The target is a Roadblock/LAMTOR2 domain-containing protein from Deinococcus radiodurans. The site considered here is largely helical and mixes hydrophobic, polar and charged side chains.

Target sequence: MRHFPASLWSCESCGGFLLCLKRRPVLSASVAASVPFALQRSFPMTMLSKPERLKSILQNLRISLPELRGAMVATTDGLPIAQAFSDNTDANRVAAMAATALGLGKRINDTLGTGSLNEMSVSGVDGQVFIYSVGAKGVLAVVAPAGTNLGLLHMEARDAAQAVASVL

The binder is a 114-residue nanobody, numbered sequentially rather than by an antibody scheme, and it starts without a reliably placed binding mode.

Starting sequence: QVQLVETGGGLVQPGGSLRLSCTASGFTGSITRMTWYRQAPGKQRELVAVIYVKSGFINYTDSVRGRFTISRDNTKNMVYLQMNSLKPEDTAVYYCNVGYEASWGQGTQVTVSS

A model of the two together, with the target as the first chain:
């Protein structure tokens, strides 16, 4: 294990394997100078697809708020792009409902003169759903159980939404 | 491209202390939050501590509250984690992050064993 392969990185998350040894050019020739390529510069953004990058952001959000039941990114047209739920959630249905709710919230604010939408929320006896605009065409939905620290939830969700927007 | 470099890990006995450091570079825009995570063998990565740059608000996971202290250097893109009263269950690779950056550094190993 030396030194390079892996890559250390490959860390423990890699399951110990140098998954890094495949055709990724990343490990090929240029190991000449220094640390293993795969470990030297973790470039997930250049090597991850847009859905994978979004899923990583959602997983980090759930790590930061472990009580969350889940989170999803969708288009304002109601198409799911990425999700991280604890259970079997119908992504198509949730994305469509979240996009519709966001549009309704914007219309309510326009009609009543309350300004740009901060978020739309739906509160039930066992939890809440918060729905945020993400850029011009994205929607972030976050589902939390009752008793969640809402101040912390909003801080984390708004920062996550900014990260999502930079990917979209 | 954002690069994150964690240092300061090592082997320490229970009750001991370590101070981790993280340097973030290569990013555009302002950093809104800085975080420490950890991942023990066979476990999922978990949040350890977060500091919000603008408000100064700090939060910790319950298992480290009162023992770990997150701080940052206001003039540099550095974040620190002072870990006191270390326990064997704190053994993990520790990672920092800024914002919700999807890329990760190599991490720094912390091992607490008698």
């Amino acid at each position: 294990m030396r030194h390079f392969p892996a890559s250390l990185w490959s860390c423990e998350s890699c399951g110990g394997f140098l998954l890094c040894l495949k055709r990724r050019p990343v490990l090929s020739a240029s190991v000449a100078a220094s640390v293993p390529f795969a470990l030297q510069r973790s470039f997930p953004m250049t090597m991850l697809s847009k859905p994978e990058r979004l899923k990583s952001i959602l997983q980090n959000l759930r790590i930061s708020l472990p009580e969350l039941r889940g989170a999803m990114v969708a288009t304002t047209d109601g198409l799911p792009i990425a999700q991280a739920f604890s259970d079997n959630t119908d992504a198509n249905r949730v994305a469509a409902m979240a996009a519709t709710a966001l549009g309704l919230g914007k219309r309510i604010n326009d009609t009543l003169g309350t300004g740009s939408l901060n978020e739309m929320s739906v509160s039930g006896v066992d939890g809440q759903v918060f729905i945020y605009s993400v850029g011009a065409k994205g929607v972030l939905a976050v589902v939390a159980p009752a008793g969640t620290n809402l101040g912390l939830l909003h801080m984390e969700a708004r920062d996550a939404a900014q990260a999502v927007a930079s990917v979209l | 491209q954002v690069q994150l470099v964690e240092t300061g890990g090592g082997l320490v006995q229970p009750g001991g202390s370590l101070r981790l450091s993280c340097t973030a570079s290569g990013f555009t825009g302002s950093i809104t939050r800085m975080t420490w995570y950890r991942q023990a063998p066979g476990k999922q990565r978990e949040l350890v501590a977060v500091i919000y740059v603008k408000s100064g608000f700090i939060n910790y996971t319950d298992s480290v509250r009162g023992r770990f202290t997150i701080s940052r250097d206001n003039t540099k893109n550095m974040v620190y984690l002072q870990m006191n009263s270390l326990k064997p269950e704190d053994t993990a690779v520790y990672y920092c992050n800024v914002g919700y950056e999807a890329s990760w550094g190599q991490g720094t190993q912390v091992t607490v064993s008698s």

All structures and outcomes below are computed predictions, unverified by experiment. Each mutant is made from and compared with the baseline, the best design up to that point.

According to the prediction, Y52T/E101Y/S103I makes the binder worse at holding the target. Neither the starting design nor this CDR2 and CDR3 mutant docks reliably, so contacts cannot explain the difference. The baseline stands.

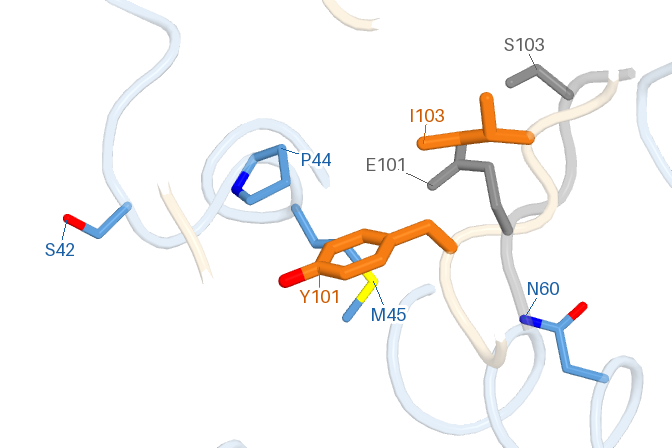
E101Y/S103I near target S42, P44, M45 and N60, with old side chains gray, new ones orange and target residues blue. Each close-up shows one of several predicted models, with close polar atoms joined by dashes; the text counts only contacts that most of the models share.

The next mutant carries Y52D/Y100F/S103R, and the predicted outcome is a decline in binding. It removes a ring from CDR2 and a hydroxyl from CDR3 while adding charges. The binding mode remains uncertain, and the edits are dropped.

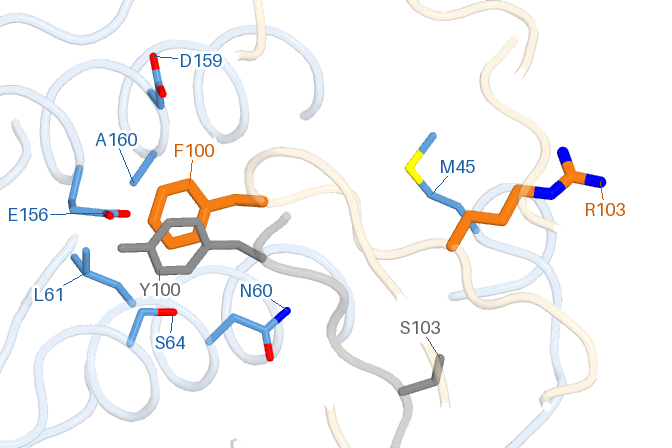
Y100F/S103R with target M45, N60, L61, S64 and E156.

For R33Q/A102F, we would expect weaker binding than the baseline's. CDR1 loses a positive charge and CDR3 gains a ring, but there is again no dependable interface to interpret. Neither edit is kept.

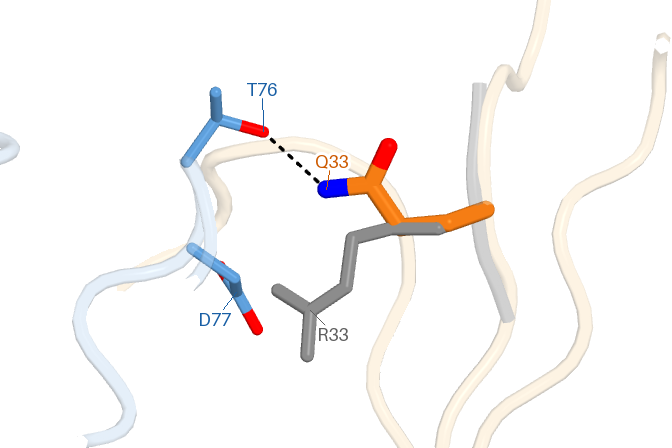
R33Q beside target T76 and D77.

Introducing S55E gives a large improvement in predicted binding. The previously unplaced nanobody now docks in a defined way, with E55 in CDR2 resting against target M155. Glutamate reaches farther than serine and offers methylene groups to the methionine, although this contact hardly explains so large an effect. The mutant becomes the baseline.

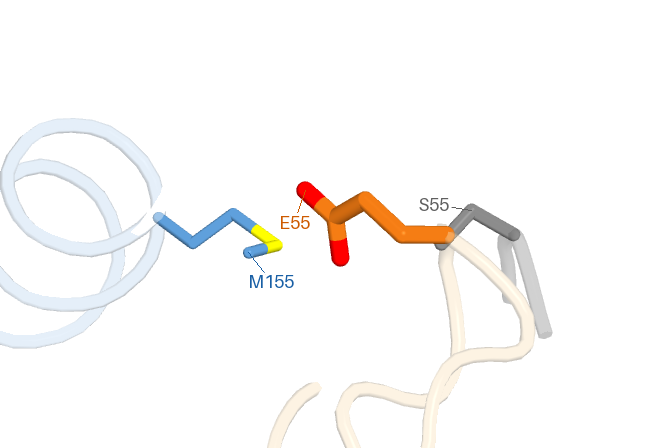
S55E beside target M155.

The Y100F/E101K/A102P mutant is predicted to be far less able to bind. In the baseline's CDR3, Y100 lies against target I57, N60, L61, E156, D159 and A160 and hydrogen-bonds to S64 and E156. Binder E101 grazes target N60, while A102 contacts target R53 and makes a backbone hydrogen bond to S56. The mutant no longer docks reliably and is discarded. Phenylalanine lacks the hydroxyl and proline lacks a backbone NH, so either could contribute, as could the charge reversal.

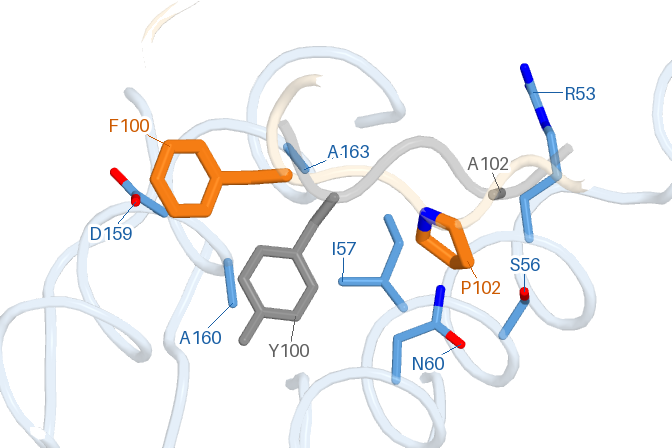
Y100F/A102P with target R53, S56, I57, N60 and D159.

In this binder, G56N/A102W boosts predicted binding. The binder shifts, and W102 keeps alanine's contact with target R53 and its backbone bond to S56 while reaching M45, L48 and I57 as well. A broad indole plausibly suits this mostly hydrophobic patch. Binder position 56 in CDR2 makes no consistent contact before or after, though an indirect effect remains possible. Both edits are carried forward.

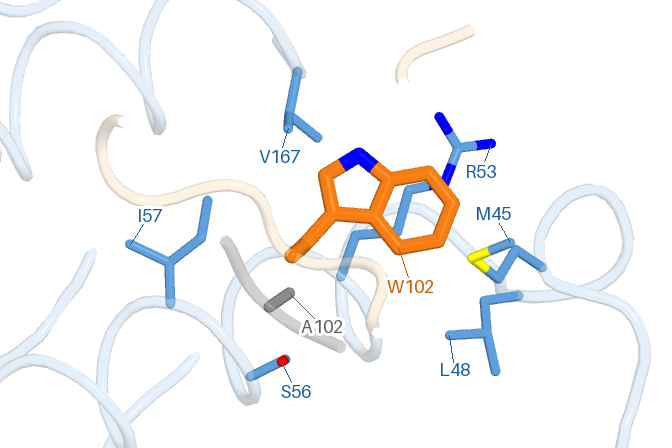
A102W among target M45, L48, R53, S56 and I57.

According to the prediction, Y52R/Y100I makes the binder much worse at holding the target. Baseline Y52 lies against target L152, M155 and E156, and both tyrosines hydrogen-bond to E156. Without them, no clear binding mode survives. Neither replacement combines a flat ring with a hydroxyl, which may be why, and the baseline is retained.

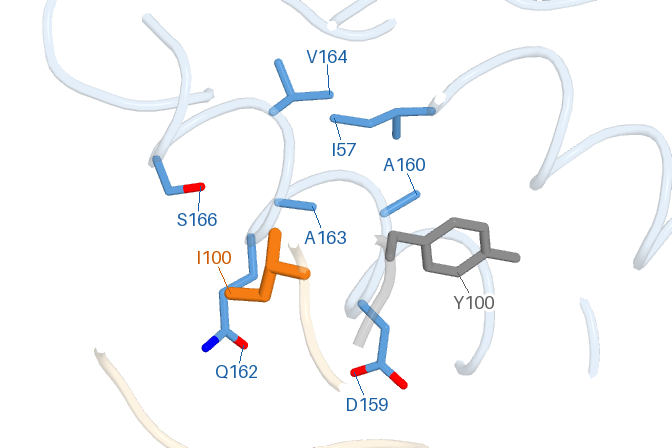
Y100I with target I57, D159, A160 and A163.

With E55G/W102A, the predicted outcome is a steep decline in binding. In the current baseline, E55 contacts target M155 and forms a salt bridge with R158, while W102 covers the patch around target L48. Both side chains are stripped back, and reliable docking is lost. An earlier baseline docks with A102, which casts suspicion on E55G without isolating it. Neither edit is kept.

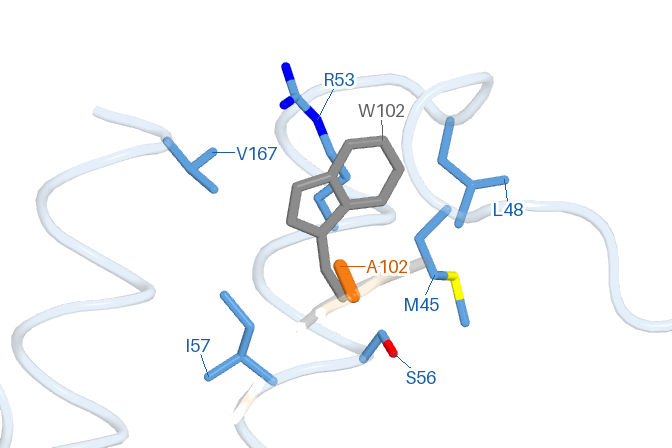
W102A with target M45, L48, R53, S56 and I57.

For F57L/G99N, we would expect stronger binding than the baseline's. The binder repositions, and L57 in CDR2 keeps phenylalanine's contact with target M155 while adding R2 and F4. In CDR3, N99 brushes target A163, where glycine has no lasting contact, and Y100 regains its hydrogen bond to target S64. The benefit may come from this reseating as much as from either side chain. The mutant becomes the baseline.

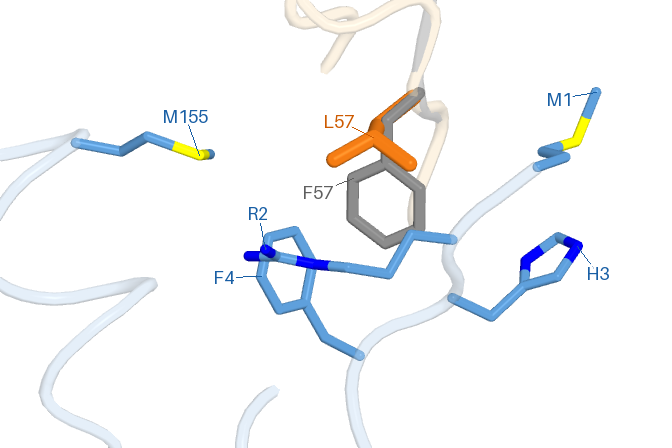
F57L with target R2, F4 and M155.

Introducing E55Y/Y100K brings a large fall in predicted binding. The edits replace the glutamate on target M155 and the tyrosine bonded to target S64 and E156, leaving the nanobody without a dependable placement. Lysine might seem to suit the nearby acids, but it probably cannot reproduce the ring's packing on target I57, L61 and A160. The edits' effects cannot be separated, and both are dropped.

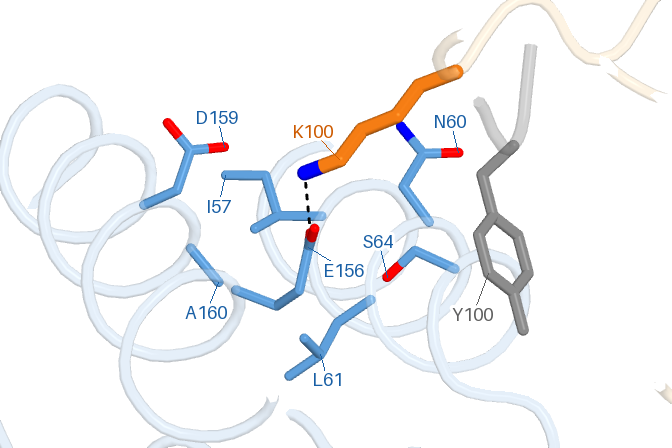
Y100K with target I57, L61, S64, E156 and D159.

The T32R/N59L/S103R mutant is predicted to be better able to bind. In CDR1, where T32 has no consistent contact, R32 forms a salt bridge with target D159 and both contacts and hydrogen-bonds to Q162. As the binder shifts, position 59 in CDR2 trades target F4 and W9 for L21 and L152, natural partners for leucine. Binder R103 only grazes target T46, whereas serine contacts M45, and binder L57 leaves target M155. The charge pair and leucine packing plausibly outweigh these losses, and all three edits are carried forward.

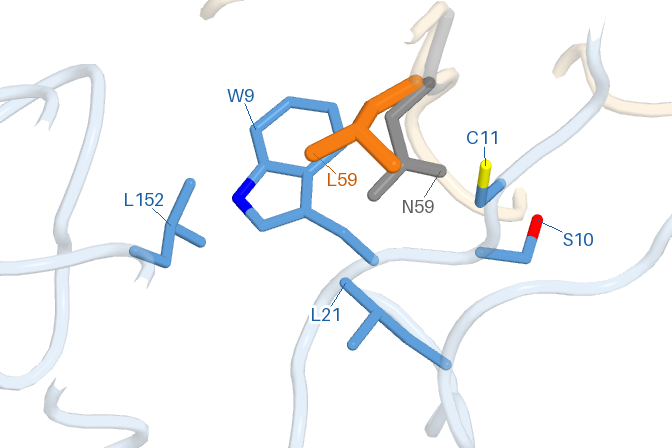
N59L with target W9, L21 and L152.

In this binder, Y52I sharply reduces predicted binding. Tyrosine's packing on target L152, M155 and E156 and its hydrogen bond to E156 give way to glancing contacts with L152, E156 and D159. The binder moves, separating its R33 from target D159 and its framework Y37 from target N60. This single edit suggests that Y52 helps seat the wider interface, and tyrosine stays.

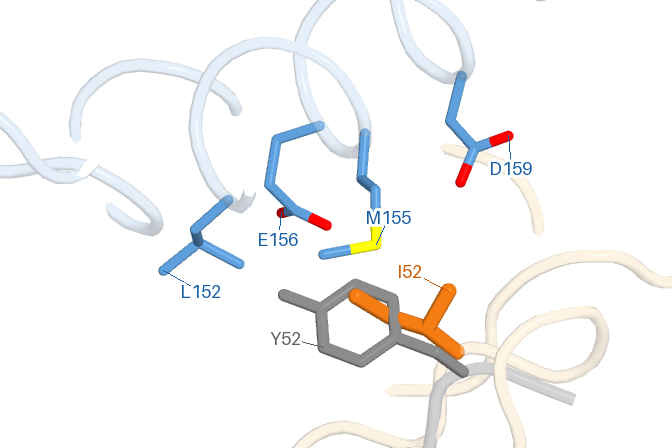
Y52I with target L152, M155, E156 and D159.

According to the prediction, Y52L makes the binder worse at holding the target. Leucine retains the contact with target M155 but loses L152 and E156, and binder Y37 again parts from target N60. The remaining methionine contact may explain the milder penalty than with isoleucine, but hydrophobicity alone appears insufficient. The baseline stands.

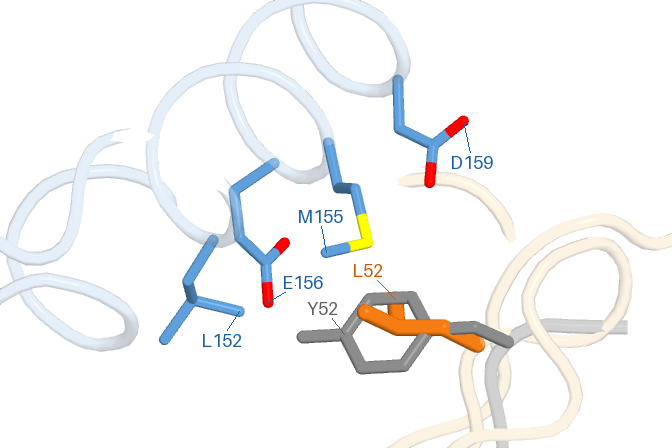
Y52L with target L152, M155, E156 and D159.

With I58Q/L59I/N99S, the predicted outcome is a decline in binding. In CDR2, Q58 loses isoleucine's contact with target C14, and I59 loses target L21 and only skims L152. Binder S99, like asparagine, brushes target A163. As the binder shifts, R33 exchanges packing on target D159 for E156, R32 stops packing on target Q162, and Y37 loses its hydrogen bond to target N60. Poorer hydrophobic fit in CDR2 is a plausible cause, and the edits are dropped.

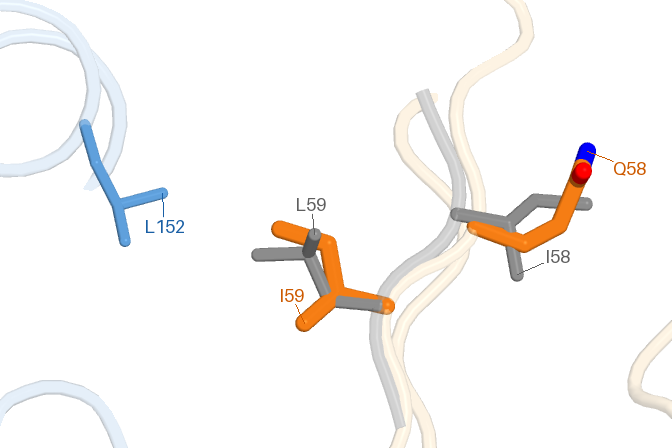
I58Q/L59I near target L152.

For R32H/Y100S, we would expect much weaker binding than the baseline's. Binder H32 hydrogen-bonds to target D159 and Q162 but lacks arginine's salt bridge. Binder S100 bonds to target D159, giving up tyrosine's extensive packing and its bonds to S64 and E156. Binder L57 regains target M155 in the shifted complex, while Y37 loses target N60. The new hydrogen bonds apparently cannot compensate for the lost ring and charge, and neither edit is kept.

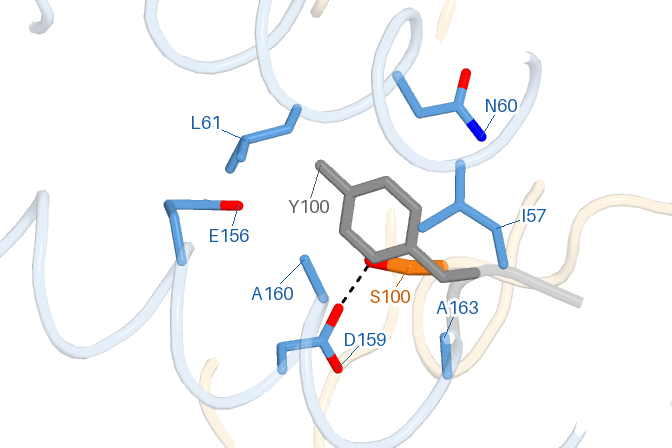
Y100S with target I57, L61, E156, D159 and A160.

The best design overall therefore carries T32R/S55E/G56N/F57L/N59L/G99N/A102W/S103R. It has a confidently modelled interface and far better predicted binding than the start.

Final sequence: QVQLVETGGGLVQPGGSLRLSCTASGFTGSIRRMTWYRQAPGKQRELVAVIYVKENLILYTDSVRGRFTISRDNTKNMVYLQMNSLKPEDTAVYYCNVNYEWRWGQGTQVTVSS

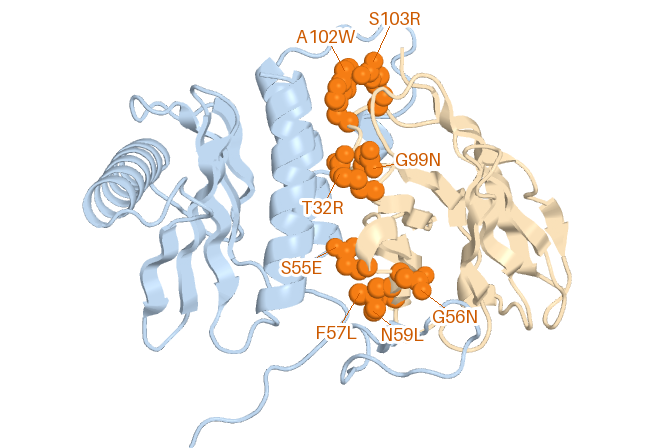
The final complex, with the target pale blue, the binder pale orange and side chains that differ from the start as orange spheres.

Against this target, the predictions favor tyrosines at binder positions 52 and 100, packing on the helical surface and hydrogen-bonding to target E156. They also favor glutamate at 55 against target M155. With less certainty, since these residues are only edited in combination, they favor tryptophan at 102 over target L48, R53 and I57, hydrophobic I58 and L59 against target C14, L21 and L152, and arginines at 32 and 33 to pair with target D159 and E156. The unedited framework adds contacts from Y37 to target N60 and from R65 to target E12.

The predictions disfavor aliphatic replacements for Y52 and shifts that pull Y37 off target N60. Every mutant lacking Y100, and every one that replaces E55, is also predicted to bind worse, although each carries other edits as well.